User: Which surface of the DUF1203 domain-containing protein does this 80-residue minibinder cover?

Target: MTFQIHGLQLPQFQPLFSLDDIALNAIGALRMVADAPNSAPCRVSLADATPGERLLLLNHRHLDVPSSPYRGDGPIFVREAAEERVPAPGEIPDMLGRRLLSARVYDAAWMMLDADVVEGRDLAERLAAWFDDPGVTAIHLHTARRGCFMALASPARA

Starting binder: MSEESKEELEELQEAAKELIEAVQEALKDNPEKLKKFEKFKESVEKLFETVESGPDKYQFARNIELILKALYAIAQERLK

The two are predicted to dock like this:
Amino acid sequence: MTFQIHGLQLPQFQPLFSLDDIALNAIGALRMVADAPNSAPCRVSLADATPGERLLLLNHRHLDVPSSPYRGDGPIFVREAAEERVPAPGEIPDMLGRRLLSARVYDAAWMMLDADVVEGRDLAERLAAWFDDPGVTAIHLHTARRGCFMALASPARA
Amino acid sequence: MSEESKEELEELQEAAKELIEAVQEALKDNPEKLKKFEKFKESVEKLFETVESGPDKYQFARNIELILKALYAIAQERLK
């Protein structure tokens, strides 16, 4: 069993890019500009912003299943110019490959079965190993230090 | 989707429509701001179309809630 990485869908963020700062502040969001390479990982395009790109920083609820105690939210970046990306099965976006990640492994009821800290360069091998267990249905990837949600991995056929 | 979640989504869509109309009325004498608001309105309408017509019609409730809070803030500022 292999895996597929998923980014977030764009339509839920598109209206927010039209807001002025007063309206953004009212919802706890912030417009920013990327000031360094590899510093602002976009969860829609699964790519870091290029310096000078406009960004939205907002709170995103990455797990919101009422029957799971693992409900969670946290800050994410979305590039204003983002396009949705669908990585191929087994493909690790460079945004993930260059980072130290916290992997959070879930079953179909969204109960956590396992967790580990994984170097991005080892992520493909670790995901494939976790998805060999048919009870594993989803893995959330977070930045290891700040704990921000990055992406979802699901089981897939190669 | 639960019956409760479907009712919540419908209530959010109705609230969004009412707030959009209020903001448009408040901006009718400011063409530059109305034009910027129309882009926001179009994006919101597209989101609701995506939610209504797709296999994931009820999954964006959180972001719709955020959009309504933003609309309410815009309306309050313009009605002062």
């Amino acid at each position: 069993m292999t895996f597929q990485i998923h980014g977030l869908q764009l339509p839920q963020f598109q209206p927010l890019f039209s807001l002025d700062d007063i309206a953004l502040n009212a919802i706890g969001a912030l417009r920013m500009v990327a000031d360094a390479p590899n510093s602002a990982p976009c969860r829609v395009s699964l790519a870091d912003a290029t310096p000078g790109e406009r960004l939205l920083l907002l709170n995103h609820r990455h797990l919101d299943v009422p029957s799971s105690p693992y409900r969670g939210d946290g800050p994410i970046f979305v590039r204003e110019a983002a396009e949705e990306r669908v990585p191929a099965p087994g493909e690790i976006p460079d945004m993930l490959g260059r980072r130290l990640l916290s992997a959070r492994v879930y079953d179909a009821a969204w109960m956590m079965l396992d967790a580990d800290v994984v170097e991005g360069r080892d992520l493909a091998e670790r995901l494939a190993a976790w998805f060999d267990d048919p009870g594993v249905t989803a893995i959330h990837l977070h930045t290891a230090r700040r704990g921000c949600f990055m992406a979802l991995a699901s089981p897939a056929r190669a | 989707m639960s019956e409760e979640s479907k009712e919540e989504l419908e209530e959010l869509q109705e609230a969004a429509k009412e707030l959009i109309e209020a903001v448009q009325e408040a901006l009718k004498d400011n063409p530059e701001k109305l034009k910027k608001f129309e882009k926001f309105k179009e994006s919101v309408e597209k989101l609701f179309e995506t939610v209504e017509s797709g296999p994931d019609k009820y999954q964006f409730a959180r972001n719709i809630e955020l959009i309504l809070k933003a609309l309410y803030a815009i309306a309050q500022e313009r009605l002062k």

Reply: Its second and third helices cover a mostly helical stretch of the target, from Gln9 to Ile27, and reach a neighboring segment around Arg61. All structures and outcomes discussed here are computed, not measured.

User: The first swap is Leu47→Ile, where the binder's leucine rests against target Pro11 and Gln12. What happens?

Reply: It is computed to be unfavorable, and no reliable binding arrangement emerges. Branching near the backbone may suit this helical site poorly. The starting design remains the incumbent, the best so far, on which each step builds.

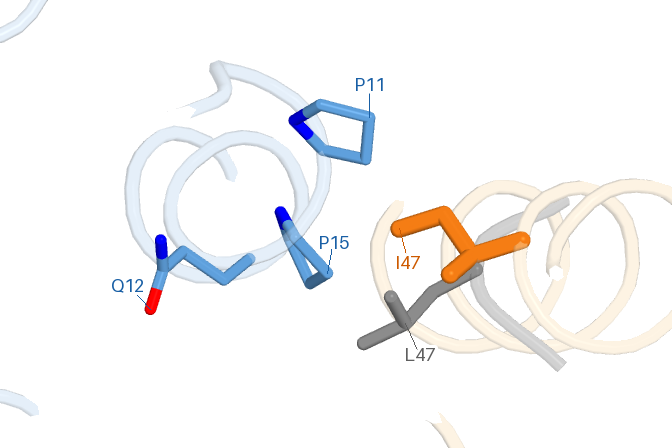
Leu47→Ile beside target Pro11, Gln12 and Pro15, with the old side chain gray, the new one orange and target residues blue. Only one of the repeated predictions is pictured each time, with dashes for its possible hydrogen bonds; the text counts only contacts that most of the models share.

User: What about Phe40→Arg? The ring touches target Pro15, Ser18 and Leu19.

Reply: This is predicted to destabilize the complex, leaving the binder's placement uncertain. That largely nonpolar patch probably accommodates a charge poorly.

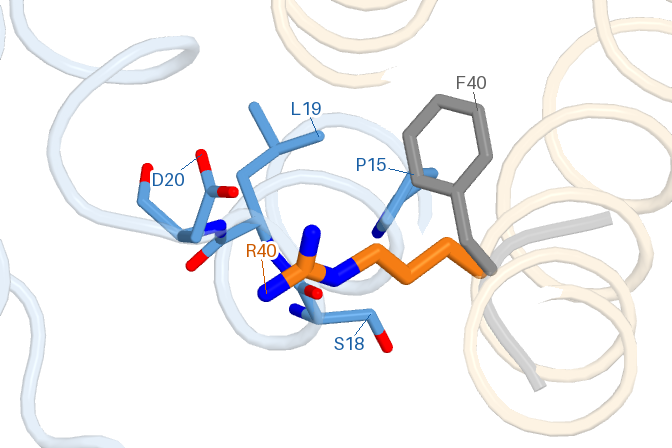
Phe40→Arg, overlaid on the earlier pose, near target Pro15, Ser18 and Leu19.

User: And Asn63→Asp/Ala70→Glu? Asn63 hydrogen-bonds to the backbone of target Gln12, and Ala70 meets target Leu19.

Reply: The pair is computed to be unfavorable, again without a dependable pose. Losing a hydrogen-bond donor or placing a charge against leucine could each be responsible.

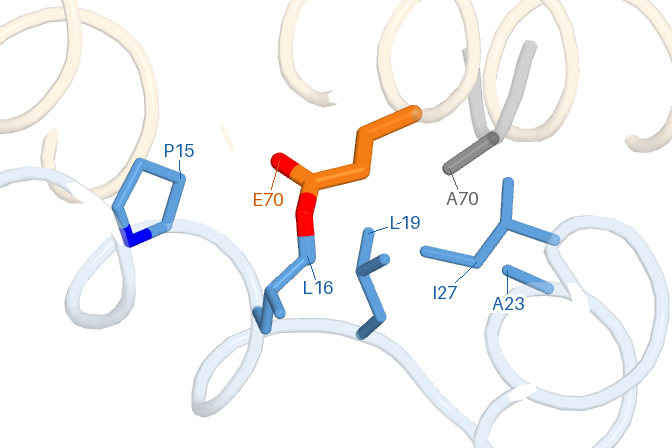
Ala70→Glu near target Leu19, Ala23 and Ile27.

User: Binder Phe60 lies against target Gln9 and Gln12. How does Phe60→Met fare?

Reply: It is predicted to stabilize the complex greatly and becomes the incumbent. Methionine makes no consistent target contact, but binder Tyr58 gains target Asp64 and Val65, and binder Asn63 trades its backbone hydrogen bond for another with Gln12. Contacts with target Ser18 and Ala23 lapse. Removing the ring may let the binder settle differently.

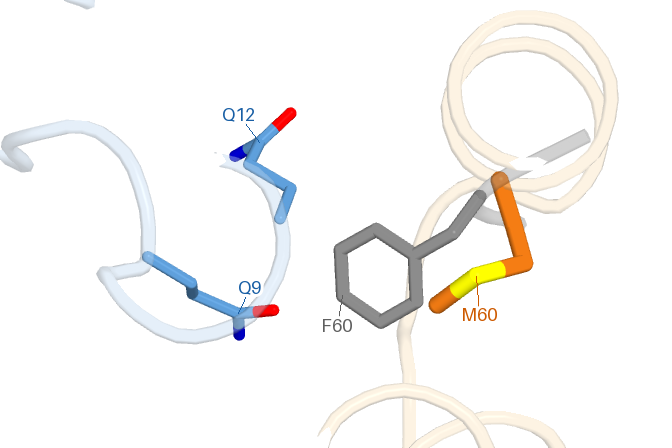
Phe60→Met beside target Gln9 and Gln12.

User: What does Tyr58→Lys do? The tyrosine covers target Asp64, Val65 and Pro66.

Reply: That swap is computed to be strongly unfavorable. Lysine only grazes Pro66, suggesting that this loop rewards a broad ring more than a charge complementary to Asp64.

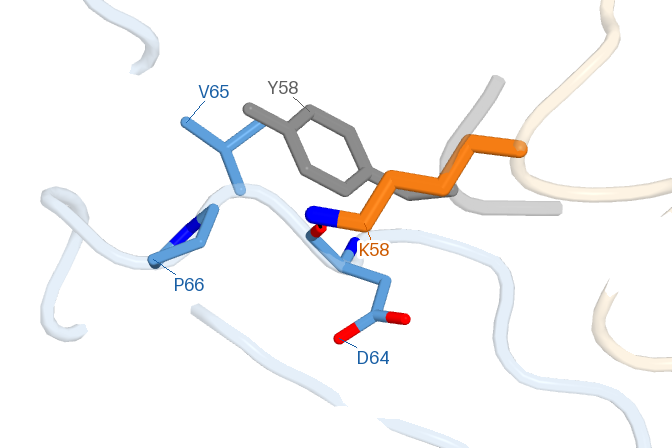
Tyr58→Lys beside target Asp64, Val65 and Pro66.

User: How about Gly54→Met/Lys69→Ile/Ala73→Thr? Gly54 has no regular partner, Lys69 brushes target Ile27, and Ala73 brushes target Ala23 and Ala26.

Reply: Together they are predicted to destabilize the complex severely. Yet Met54 reaches target Gln9, Ile69 meets target Ala26 and Ile27, and Thr73 meets target Ile22, Ala23 and Ala26. Binder Arg62 loses its salt bridge to target Asp64, which may outweigh the added packing, though no single swap can be blamed.

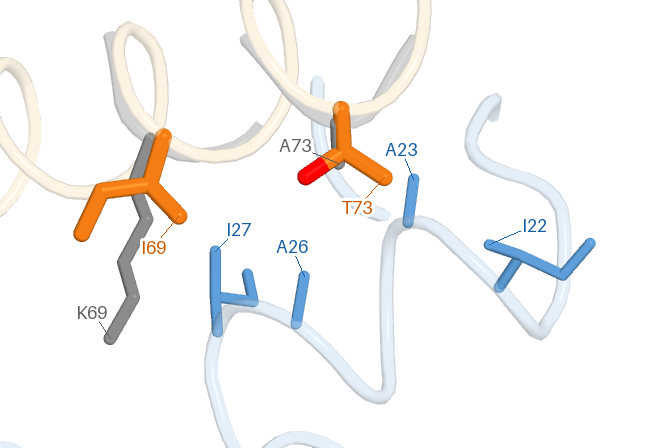
Lys69→Ile/Ala73→Thr near target Ile22, Ala23, Ala26 and Ile27.

User: And Gly54→Met/Tyr58→Lys, changing that free glycine and the tyrosine on the target's Asp64 loop?

Reply: This step is computed to be very unfavorable. Met54 touches target Gln9, but Lys58 merely skims target Asp64 and Pro66. The missing ring is the likely cause, as with the lysine alone.

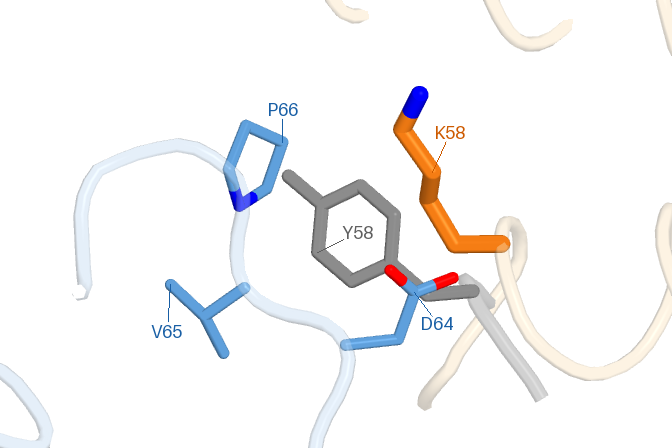
Tyr58→Lys near target Asp64, Val65 and Pro66.

User: Binder Ser43 sits against target Gln14 and Pro15. What comes of Ser43→Glu?

Reply: It is predicted to destabilize the complex greatly. Glutamate keeps both neighbors, but the binder shifts. Its Gln59 gains target Arg61 while its Tyr58 loses target Asp64 and Val65, plausibly a costly exchange.

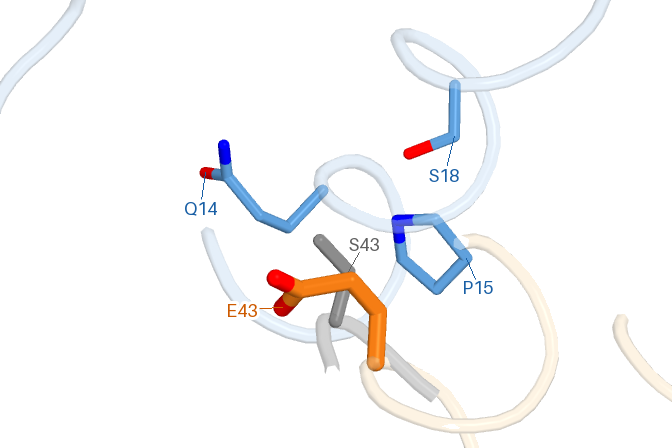
Ser43→Glu beside target Gln14, Pro15 and Ser18.

User: What if Tyr58→His replaces the ring on target Asp64, Val65 and Pro66?

Reply: Histidine is computed to be strongly unfavorable. It holds no lasting target contact, so a smaller, more polar ring apparently cannot stand in for tyrosine.

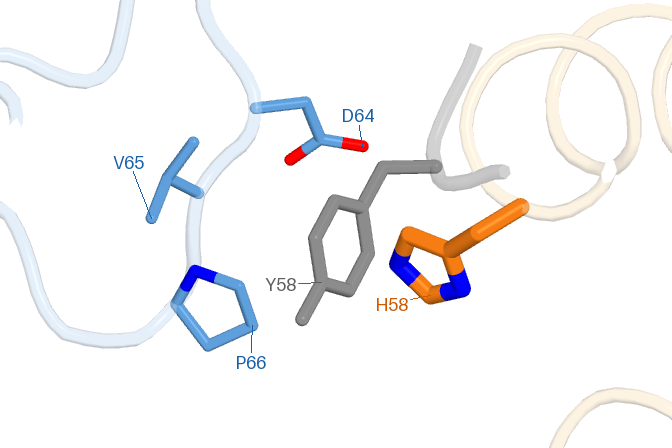
Tyr58→His beside target Asp64, Val65 and Pro66.

User: And Ser43→Glu/Leu47→Phe/Gly54→Met? Ser43 touches target Gln14 and Pro15, Leu47 touches target Pro11 and Gln12, and Gly54 is unengaged.

Reply: The trio is predicted to stabilize the complex, and all three swaps join Met60 in the incumbent. Glu43 adds a hydrogen bond to target Ser18, Phe47 keeps leucine's partners, and Met54 spans target Gln9 and Pro11. Since Glu43 alone is unfavorable, its companions may help seat it: a swap's value depends on context.

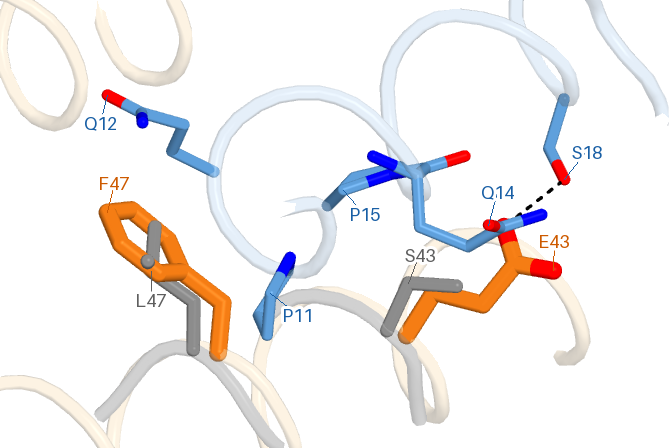
Ser43→Glu/Leu47→Phe near target Pro11, Gln12, Gln14, Pro15 and Ser18.

User: What about Gln59→Ala/Asn63→Thr? Binder Gln59 hydrogen-bonds to target His60 and the Arg61 backbone, and Asn63 to target Gln12.

Reply: This pair is computed to be unfavorable. Threonine preserves a bond to Gln12, whereas alanine loses glutamine's contacts, making position 59 the likelier cause.

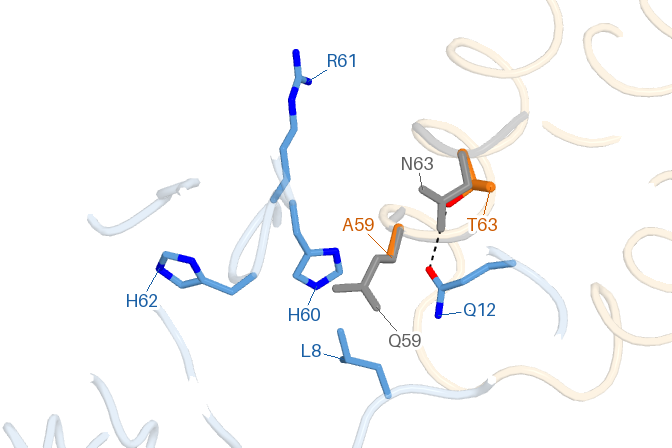
Gln59→Ala/Asn63→Thr near target Gln12, His60 and Arg61.

User: How does Gln59→Ala/Lys69→Ile/Glu77→Gln compare? Gln59 has those same bonds, Lys69 now rests on target Ala26 and Ile27, and Glu77 on target Ile22.

Reply: It is predicted to destabilize the complex sharply. Ile69 and Gln77 retain their neighbors, and Gln77 adds a hydrogen bond to target Asp20. However, Ala59 hardly reaches target Arg61, and binder Arg62 loses its salt bridge to target Asp64. Those polar losses may dominate.

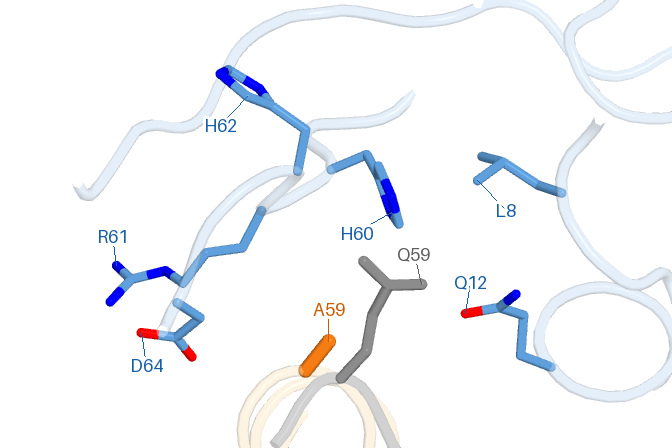
Gln59→Ala near target His60, Arg61 and Asp64.

User: And Glu10→Arg/Glu77→Gln? Binder Glu10 is off the interface, while Glu77 touches target Ile22.

Reply: The step is computed to be roughly neutral, so the incumbent stands. Arg10 finds no partner and Gln77 stays on Ile22, suggesting that this contact needs no charge.

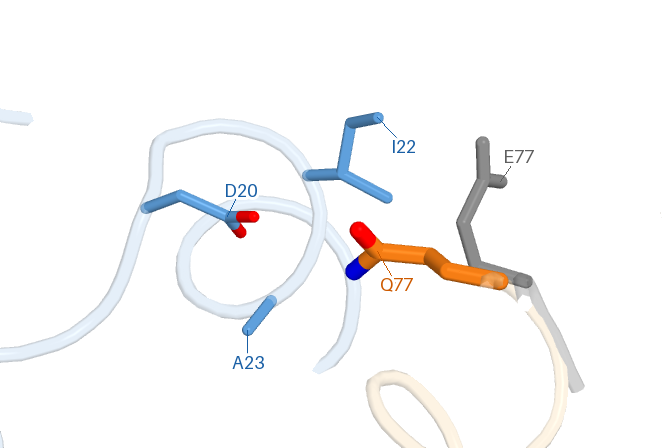
Glu77→Gln beside target Asp20, Ile22 and Ala23.

User: What of Ser5→Thr/Ala26→Leu, in the binder's first helix? Neither residue engages the target.

Reply: They are computed to be favorable together and are carried forward. Neither new side chain engages it either, so the contacts do not explain the gain.

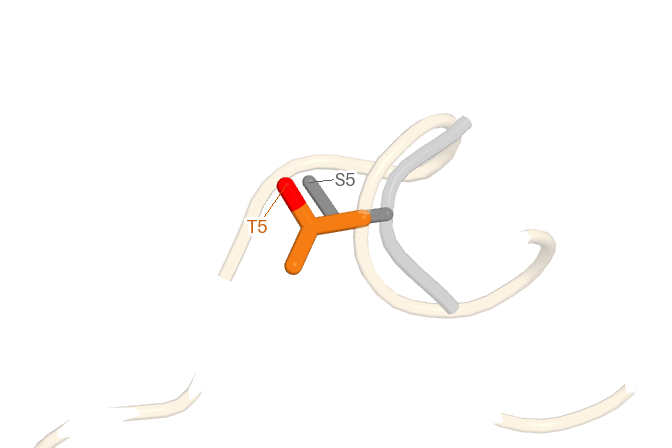
Ser5→Thr, with no target residue close enough to draw.

User: Binder Met60 now touches target Gln12, and Ala73 skims target Ala23 and Ala26. What does Met60→Ala/Ala73→Thr do?

Reply: It is predicted to stabilize the complex, giving a new incumbent. Ala60 leaves the interface, while Thr73 nestles against target Ile22, Ala23 and Ala26. Binder Met54 loses its contacts, and Gln59 its bond to target His60. Threonine may fill the nonpolar patch better, or less bulk at 60 may help; this step cannot separate them.

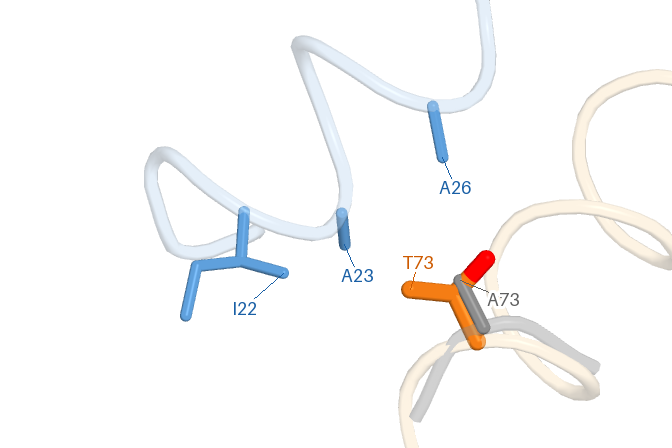
Ala73→Thr beside target Ile22, Ala23 and Ala26.

User: And Ser53→Thr/Gln76→Glu, at two binder positions without regular target partners?

Reply: Predicted stability is essentially unchanged. Both remain out of contact, and neither swap is kept.

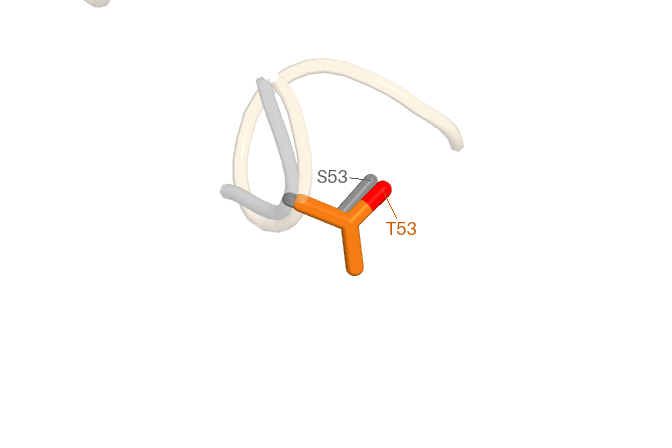
Ser53→Thr, with no target residue near enough to show.

User: Binder Phe47 lies on target Pro11 and Gln12. How about Phe47→Tyr?

Reply: The added hydroxyl is computed to be unfavorable. The ring keeps both partners, but packing is lost between binder Pro55 and target Gln9, and between binder Gln59 and target Gln12. Accommodating the polar group may disturb the nearby fit.

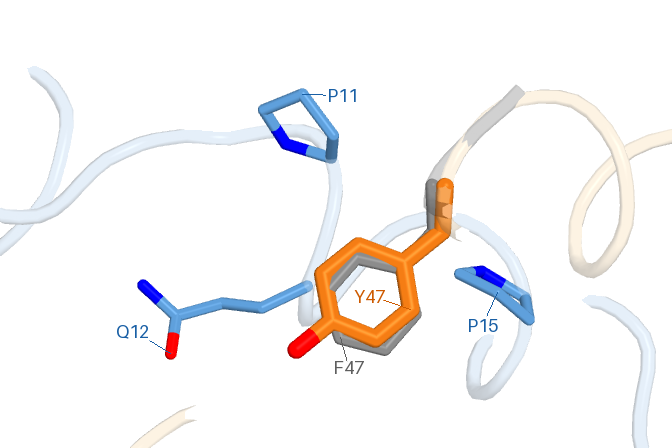
Phe47→Tyr beside target Pro11, Gln12 and Pro15.

User: Which design is best overall, and what does this target want?

Reply: The best carries Ser5→Thr/Ala26→Leu/Ser43→Glu/Leu47→Phe/Gly54→Met/Phe60→Ala/Ala73→Thr. Its complex is predicted to be far more stable than the starting one, with a confidently modelled interface.

Final binder: MSEETKEELEELQEAAKELIEAVQELLKDNPEKLKKFEKFKEEVEKFFETVESMPDKYQAARNIELILKALYTIAQERLK

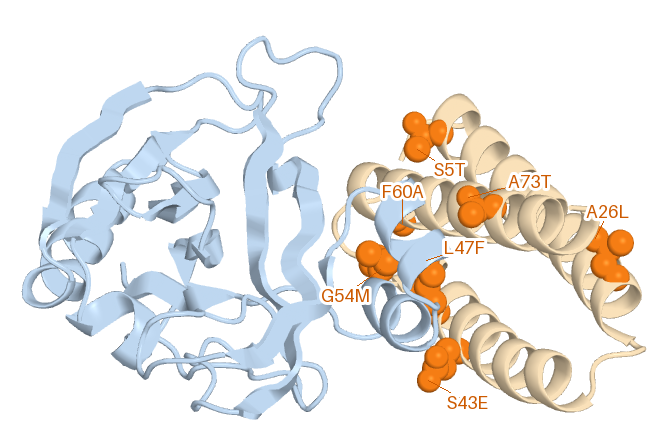
The final complex, with the target pale blue, the binder pale orange and changed side chains as orange spheres.

The predictions favor nonpolar rings at binder positions 40 and 47, against target Pro15, Leu19 and Pro11, and tyrosine at 58 across the target's Asp64 to Pro66 loop. Binder Gln59 and Asn63 supply hydrogen bonds to target Gln12, while binder Leu66, Lys69, Ala70 and Thr73 cover the target's nonpolar patch from Leu19 to Ile27. Position 60 does better without phenylalanine, and Glu43 is favored only in company with Phe47 and Met54.

They argue against arginine at 40, isoleucine or tyrosine at 47, lysine or histidine at 58, paired acids at 63 and 70, and combinations that strip Gln59 of its hydrogen bonds or put isoleucine at 69.